# A minibinder against a bacterial transposase DDE domain

The target was a bacterial transposase DDE domain-containing protein.

Target sequence: MYLEKISFHRKKVQILTGKRDQLERMAMGRSPMVAASFMPRRLRPSGPVVYYLSASIKGESRHRYIRRGEVEHWRKRAYTWRRFMKAMALWVKVNKEIEKGLREIGRLRCEALPGGRQVRKG

Starting minibinder: MKEELKKLLEKLAEAAEEENDEGIDEALEDLMDFVNEEAEAGFAEEIKKFLREEGAKVRERVEDVDEDERSVVNEIIDHLEEEVEEFIAWQ

In silico complex, binder last:
Amino acid sequence: MYLEKISFHRKKVQILTGKRDQLERMAMGRSPMVAASFMPRRLRPSGPVVYYLSASIKGESRHRYIRRGEVEHWRKRAYTWRRFMKAMALWVKVNKEIEKGLREIGRLRCEALPGGRQVRKG
Amino acid sequence: MKEELKKLLEKLAEAAEEENDEGIDEALEDLMDFVNEEAEAGFAEEIKKFLREEGAKVRERVEDVDEDERSVVNEIIDHLEEEVEEFIAWQ
């Protein structure tokens, strides 16, 4: 019973550690980024699409026009940033699950205190 | 540069007078690129001033143009002024 429970948590932590390693490799990438969103917009209903970077500046949402010759440059950097932020958010969640699994392994390893209560429930 | 801004705004006005939607779109894109290029080069306050001055001349020039094209020209000039303000706020 205890050995099966501990083995389950050890296997789970091993899987999560692999996921964390993958997220860290993603986050340590060398591609440049810009802390902004890449946004398409039509200035006129039937007109061409133009592109903006959108970011929070001094607490307000701001947009900066991207010149036509620079669109691909900023698109790549904004998308790399988006992926980086998603990886960091997931990395935090994975770390919490690893901690939870390790603490459960630790709890299951503990012997009852001398003169302690008998185990009643499974 | 004030002279280049004047030329691009005149291009917009000419396209509006000819009811040339493709010309209006081309002028708009050229103006957006130019205004942002000059602001990035450190001339945001100057381009803001010149845009107001030369824009006013273009608004007057197109007063007798059909309402549809006149409205588009005025909206484009308004938008360009907003773009310069947004650039300044971005800094």

All structures and outcomes here were predicted by computation, and none came from an experiment.

## Helix 2 and the target's Leu43–Pro48 loop

The first mutant carried E29Q, E86L and F87A. In the starting binder, Glu29 lay against the target's Pro48 and formed a salt bridge with Arg68, Glu86 paired with Arg62 and hydrogen-bonded to the His63 backbone, and Phe87 leaned on Arg64. The mutant ranked lower, and no reliable binding mode emerged. Removing acids that faced arginines may have contributed. The starting design remained the template, the best design so far and the basis of the next mutant.

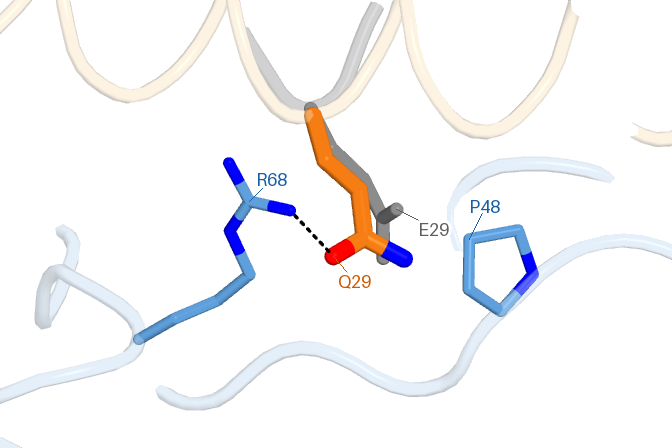
E29Q near the target's Pro48 and Arg68, with the old side chain in gray, the new one in orange and target residues in blue. In every panel, a dashed line is a polar contact in that particular model; the text goes by what most predictions agree on, which may be fewer bonds.

Next came L28H and E29M. Leu28 had rested on the target's Leu43 and Arg44, and Glu29 on Pro48 and Arg68. Predicted affinity increased, and this became the template. His28 and Met29 kept the same neighbors, minus the Arg68 salt bridge. Methionine may suit the nonpolar ring of Pro48 better, though either substitution could have supplied the gain.

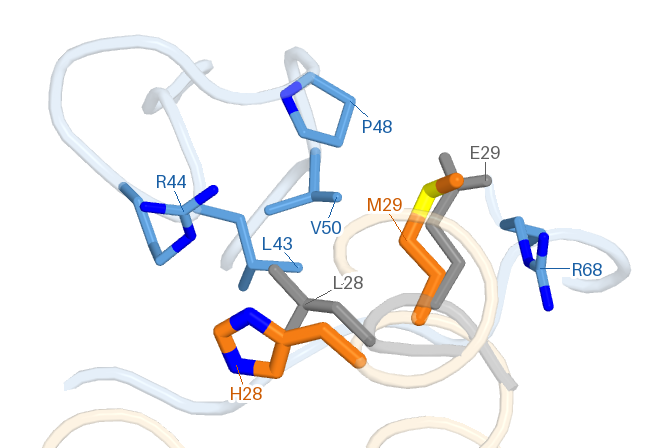
E29M and L28H with the target's Leu43, Arg44, Pro48, Val50 and Arg68.

H28M changed that new histidine, while N36Q lengthened a residue that hydrogen-bonded to the target's Arg64 and touched Tyr65 and Arg67. The pair was predicted to boost binding and was carried forward. Gln36 gave up Arg64, but Met28 now reached Pro48 as well, plausibly extending the nonpolar cover of that loop.

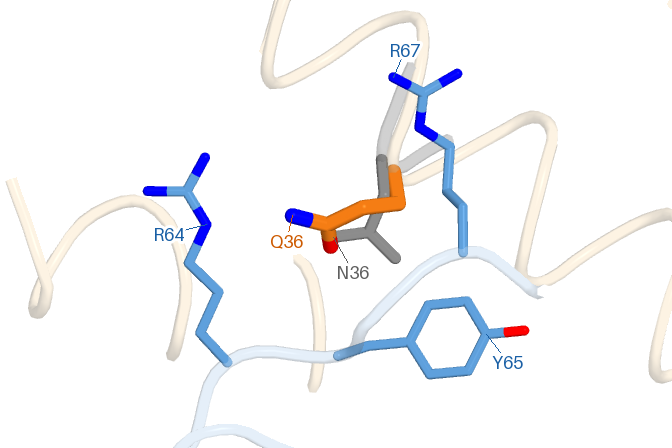
N36Q beside the target's Arg64, Tyr65 and Arg67.

## Around the target's Tyr65 and its arginines

D30Q and D33V replaced two binder aspartates paired with the target's Arg68. Asp33 also touched Arg67 and hydrogen-bonded to Tyr65 and the Arg68 backbone. This mutant ranked far lower and could not be placed with confidence. Valine can make none of those polar bonds, which probably mattered.

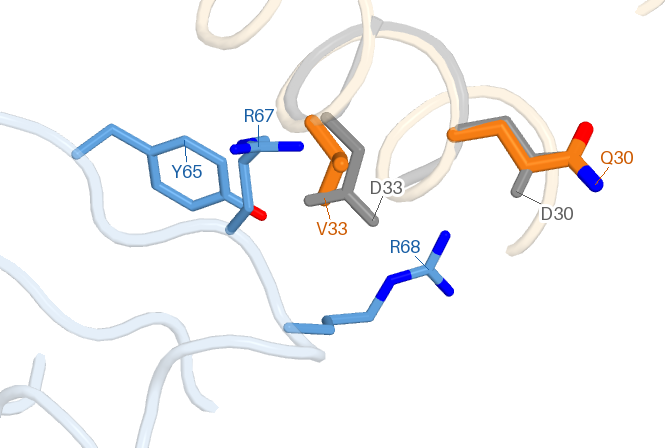
D33V and D30Q, overlaid on the template's pose, with the target's Tyr65, Arg67 and Arg68.

M32I, H79F and Q91H followed. Met32 had nestled among the target's Leu43, Val50 and Tyr65, His79 had touched Leu43 and hydrogen-bonded to Tyr52, and Gln91 had grazed Arg64. The combination was predicted to be deleterious. Phe79 met Arg41, Leu43 and Tyr65, and His91 bonded to Arg64, but Ile32 only brushed Val50. The shorter, branched side chain may have lacked the reach.

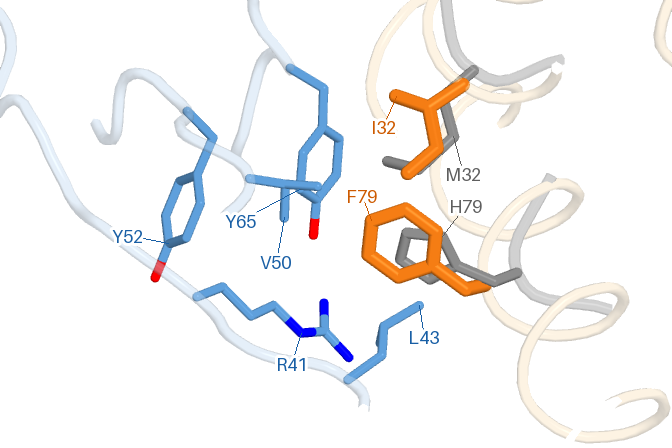
H79F and M32I among the target's Arg41, Leu43, Val50, Tyr52 and Tyr65.

M32Y altered the same methionine, alongside E40S and E86I. Glu40 had formed salt bridges with the target's Arg64 and Arg67, and Glu86 with Arg62. Predicted affinity decreased sharply, with no dependable model of the complex. Lost charge pairing, a bulky ring at position 32, or both could have been responsible.

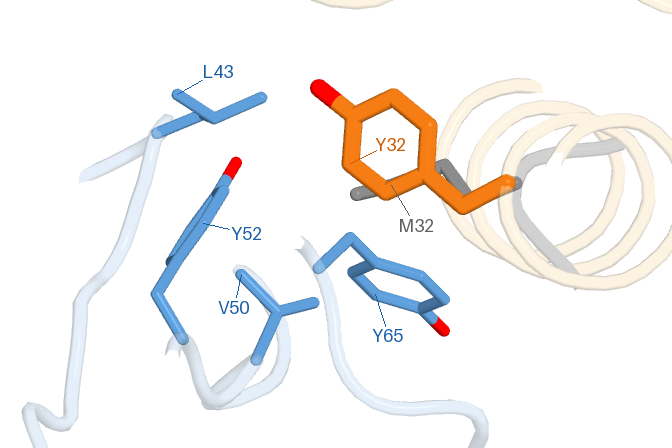
M32Y with the target's Leu43, Val50, Tyr52 and Tyr65.

E86I was then paired with E83P, at a helix 4 glutamate that hydrogen-bonded to the target's Tyr52 and lay against Tyr65. The mutant ranked much lower. Pro83 made no lasting contact, and Ile86 merely skimmed Arg64. Proline probably disturbed the helix, while isoleucine could not replace the salt bridge to Arg62.

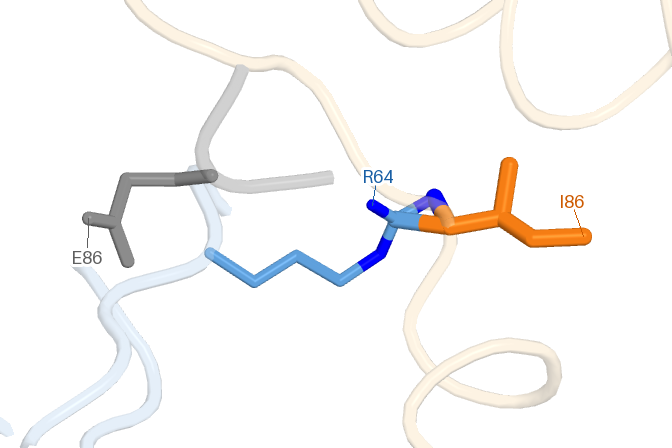
E86I near the target's Arg64, with the old binder overlaid on the new pose.

Q36F and H79N changed the glutamine beside the target's Tyr65 and Arg67 and the histidine beside Leu43 and Tyr52. They were expected to reduce affinity. Phe36 kept both neighbors, Asn79 kept only Leu43, and the binder's Met32 slipped off Leu43. These small shifts offered no clear explanation.

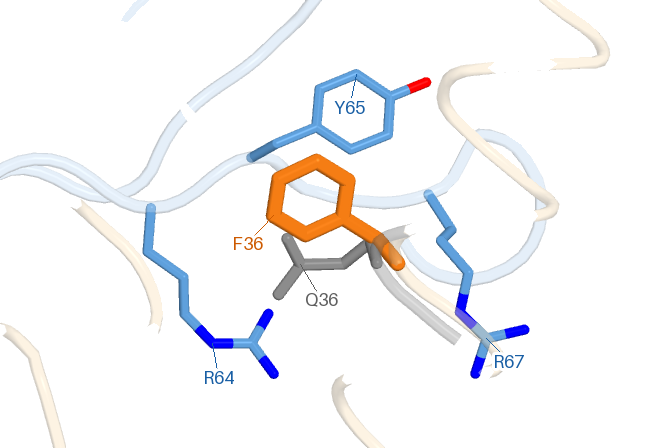
Q36F beside the target's Arg64, Tyr65 and Arg67.

## The patch around the target's Val50

M29W and M32L replaced two methionines, the first touching the target's Pro48, Val50 and Arg68, the second Leu43, Val50 and Tyr65. The mutant ranked lower. Trp29 preserved its contacts, but Leu32 held only Tyr65. As with isoleucine, a branched residue at 32 seemed to cover the patch poorly.

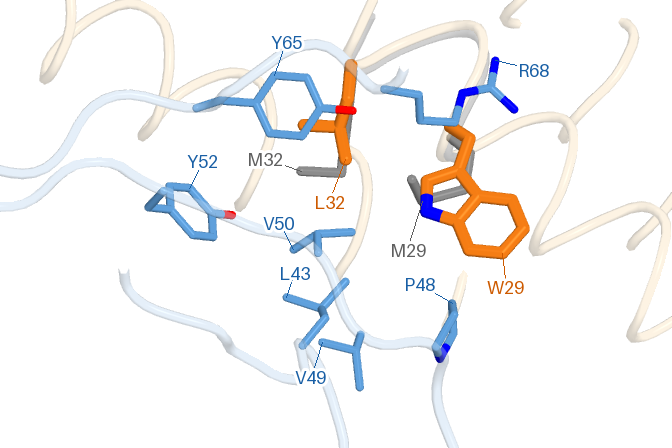
M29W and M32L with the target's Leu43, Pro48, Val50, Tyr65 and Arg68.

M29K changed the same Met29, and Q36S shortened the residue lying on the target's Tyr65 and Arg67. This was predicted to diminish binding greatly, and the binder's placement became uncertain. Lysine would bring a positive charge near Arg68, and serine would offer little surface for packing.

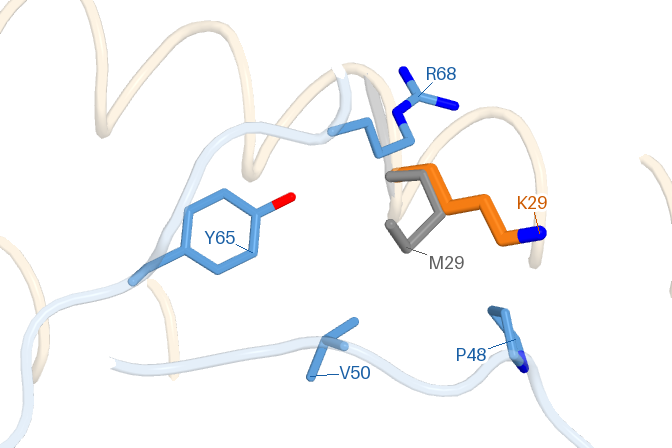
M29K, overlaid on the template's pose, with the target's Pro48, Val50, Tyr65 and Arg68.

## The ends of helix 2

D25E lengthened an acid that paired with the target's Arg44 and touched Pro48, while E40A removed the one bridging Arg64 and Arg67. Predicted affinity fell steeply. Glu25 reproduced the aspartate's contacts, whereas Ala40 lost its hold on the target, making position 40 the likelier cause.

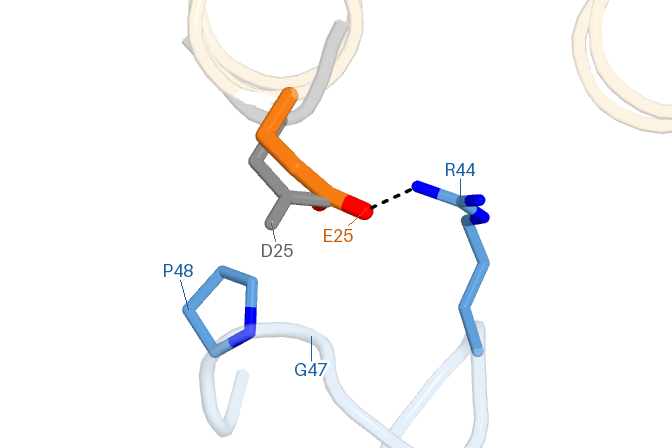
D25E with the target's Arg44, Gly47 and Pro48.

E40L revisited that glutamate, together with D21N at another salt-bridge partner of the target's Arg44. The pair was predicted to be deleterious. Asn21 and Leu40 only grazed their arginines. Again the charge at 40 appeared useful, despite the target's nearby Glu70, although the loss at 21 could also have counted.

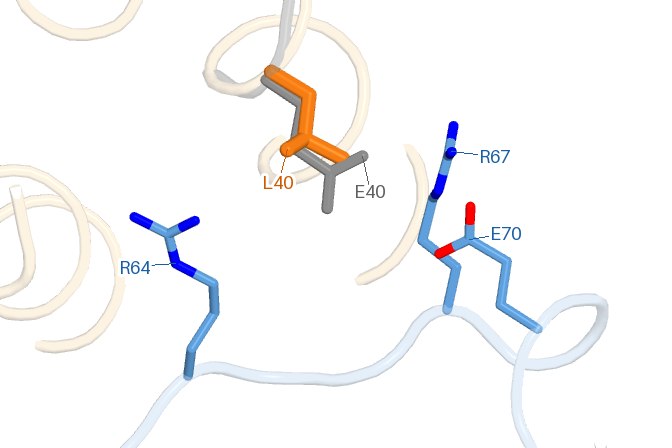
E40L near the target's Arg64, Arg67 and Glu70.

I24D, M29E and F87S came together. Ile24 had brushed the target's Arg44, Met29 had covered Pro48, Val50 and Arg68, and Phe87 had leaned on Arg64. The mutant ranked lower. Glu29 regained the Arg68 salt bridge but left Val50, and neither Asp24 nor Ser87 engaged the target. The restored charge pair apparently could not offset the lost packing.

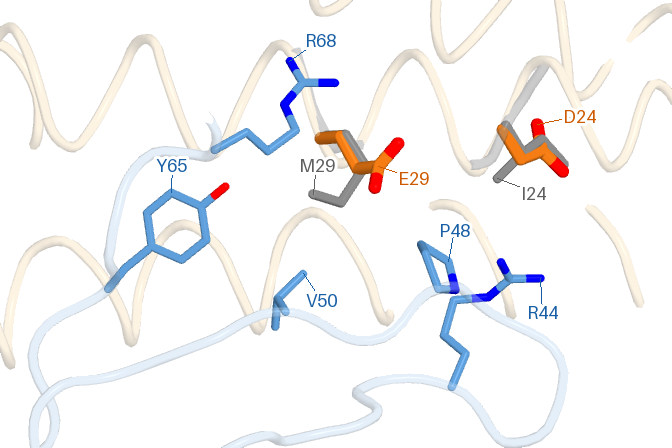
M29E and I24D with the target's Arg44, Pro48, Val50, Tyr65 and Arg68.

## Helix 4 and its neighbors

M32K and H79V changed two residues that shared the target's Leu43, with Met32 also touching Val50 and Tyr65, and His79 bonding to Tyr52. The result was predicted to be neutral, and the template stayed. Val79 made only faint contacts, but Lys32 lay along Val50 and Tyr65 and hydrogen-bonded to Tyr52. Its long, unbranched chain may have stood in for methionine.

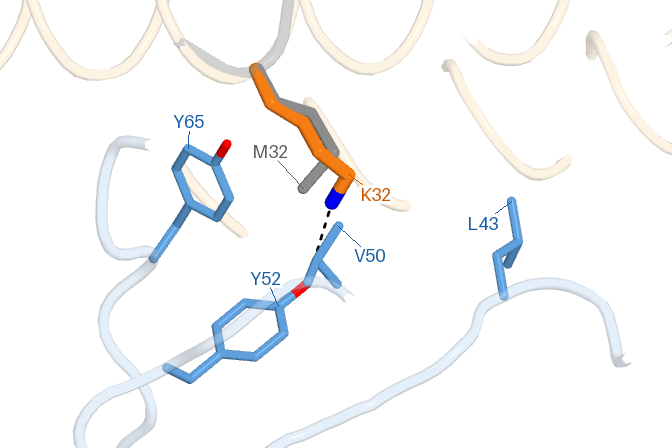
M32K among the target's Leu43, Val50, Tyr52 and Tyr65.

M29E returned, replacing the methionine on the target's Pro48 and Val50, now with W90A. Trp90 had spread across the target's Leu53, Ser54, Ala55, Ile57, Arg62, His63 and Arg64. The mutant was expected to reduce affinity severely and yielded no trustworthy binding mode. Since M29E had earlier accompanied a milder decline, losing the broad indole ring was probably the main cost.

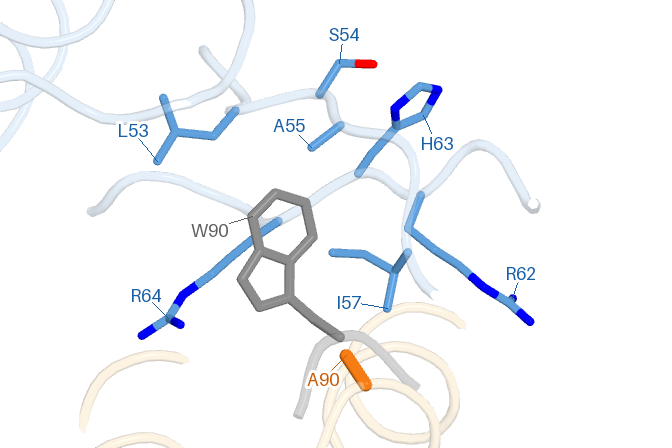
W90A, overlaid on the template's pose, with the target's Leu53, Ser54, Ala55, Ile57 and Arg62 to Arg64.

M29Y was combined with V72A and H79Q. Met29 had touched the target's Pro48, Val50 and Arg68, Val72 had touched Arg44, and His79 Leu43 and Tyr52. The ranking hardly moved, so the template was retained. Tyr29 kept its neighbors and added a hydrogen bond to the Val49 backbone, Ala72 still met Arg44, and Gln79 kept only Leu43. Position 29 seemed to have room for a ring.

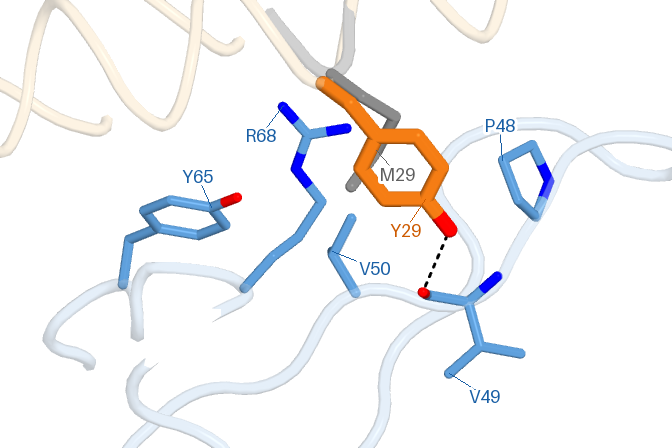
M29Y with the target's Pro48, Val49, Val50, Tyr65 and Arg68.

Then came D68K, E83L and F87E. The binder's Asp68 had no consistent target contact, Glu83 bonded to the target's Tyr52 and touched Tyr65, and Phe87 rested on Arg64. This mutant ranked higher and became the template. Lys68 stayed clear of the target, Leu83 lay against Tyr65, and Glu87 formed a salt bridge with Arg64. Matching a nonpolar residue to the ring and an acid to the arginine plausibly helped, though neither was tested alone.

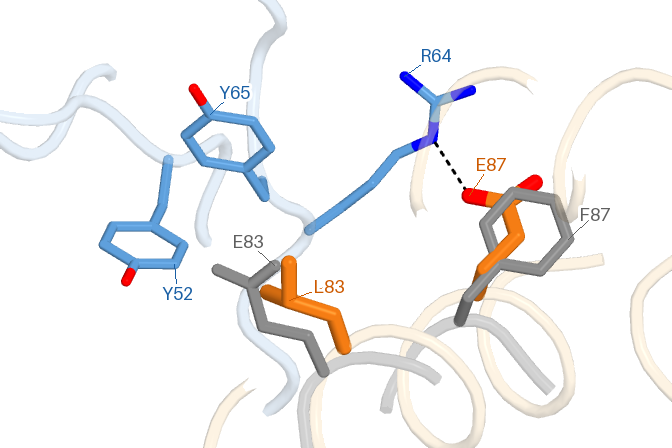
E83L and F87E with the target's Tyr52, Arg64 and Tyr65.

## The rim along the target's arginines

I24L and D30S altered a residue grazing the target's Arg44 and an acid paired with Arg68. Predicted affinity was essentially unchanged, and neither was kept. Leu24 and Ser30 made only light contact, but the binder's Glu26 picked up a salt bridge to Arg68, perhaps compensating. This pointed to Asp33 as the more important of the aspartates replaced together earlier.

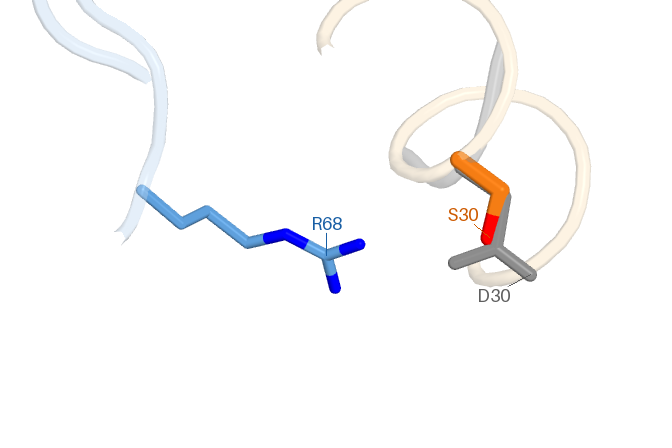
D30S beside the target's Arg68.

E37A and E87Y removed salt bridges to the target's Arg67 and Arg64, respectively. The pair was predicted to be neutral and was not adopted. Ala37 and Tyr87 still rested against those arginines. Glu40, which had paired with both, may have made the extra acids dispensable.

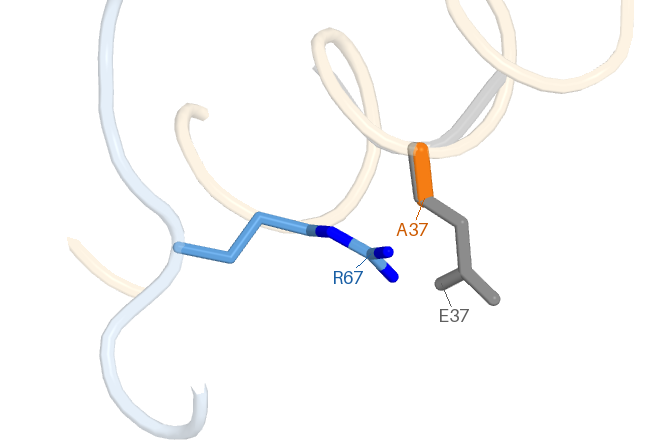
E37A beside the target's Arg67.

## What the target wants

The best design carried L28M, E29M, N36Q, D68K, E83L and F87E. It ranked far higher than the start, with a confidently modelled interface.

Final minibinder: MKEELKKLLEKLAEAAEEENDEGIDEAMMDLMDFVQEEAEAGFAEEIKKFLREEGAKVRERVEDVDEKERSVVNEIIDHLEELVEEEIAWQ

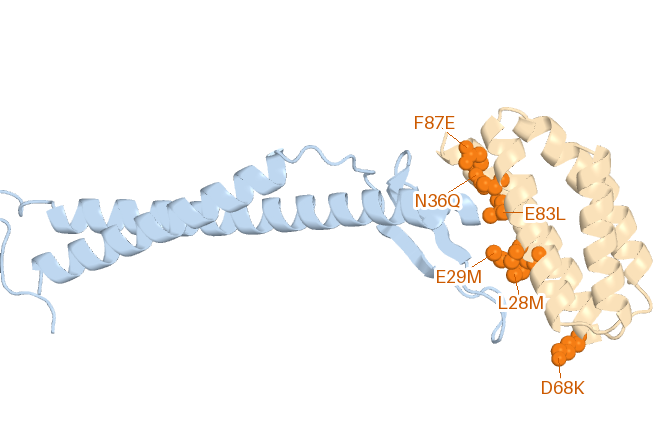
The final complex, with the target in pale blue, the binder in pale orange and side chains that differ from the start as orange spheres.

The predictions favored nonpolar contact framed by acids, though every mutant changed several residues, so individual roles remain inferences. Binder methionines at 28, 29 and 32 covered the target's Leu43, Pro48, Val50 and Tyr65, with Gln36 and Leu83 also against Tyr65. Trp90 supplied a large aromatic surface over the target's strands. Among the binder's acids, Asp33 facing Arg68, Glu40 facing Arg64 and Arg67, and Glu86 facing Arg62 looked most worth keeping, while Asp21 and Asp25 paired with Arg44.

Binder positions 30, 37 and 79 appeared more forgiving, and 87 accepted glutamate or tyrosine. The predictions argued against a charge at 29, branched or aromatic residues at 32, proline within helix 4, a small residue at 90, and neutral replacements at 33, 40 or 86.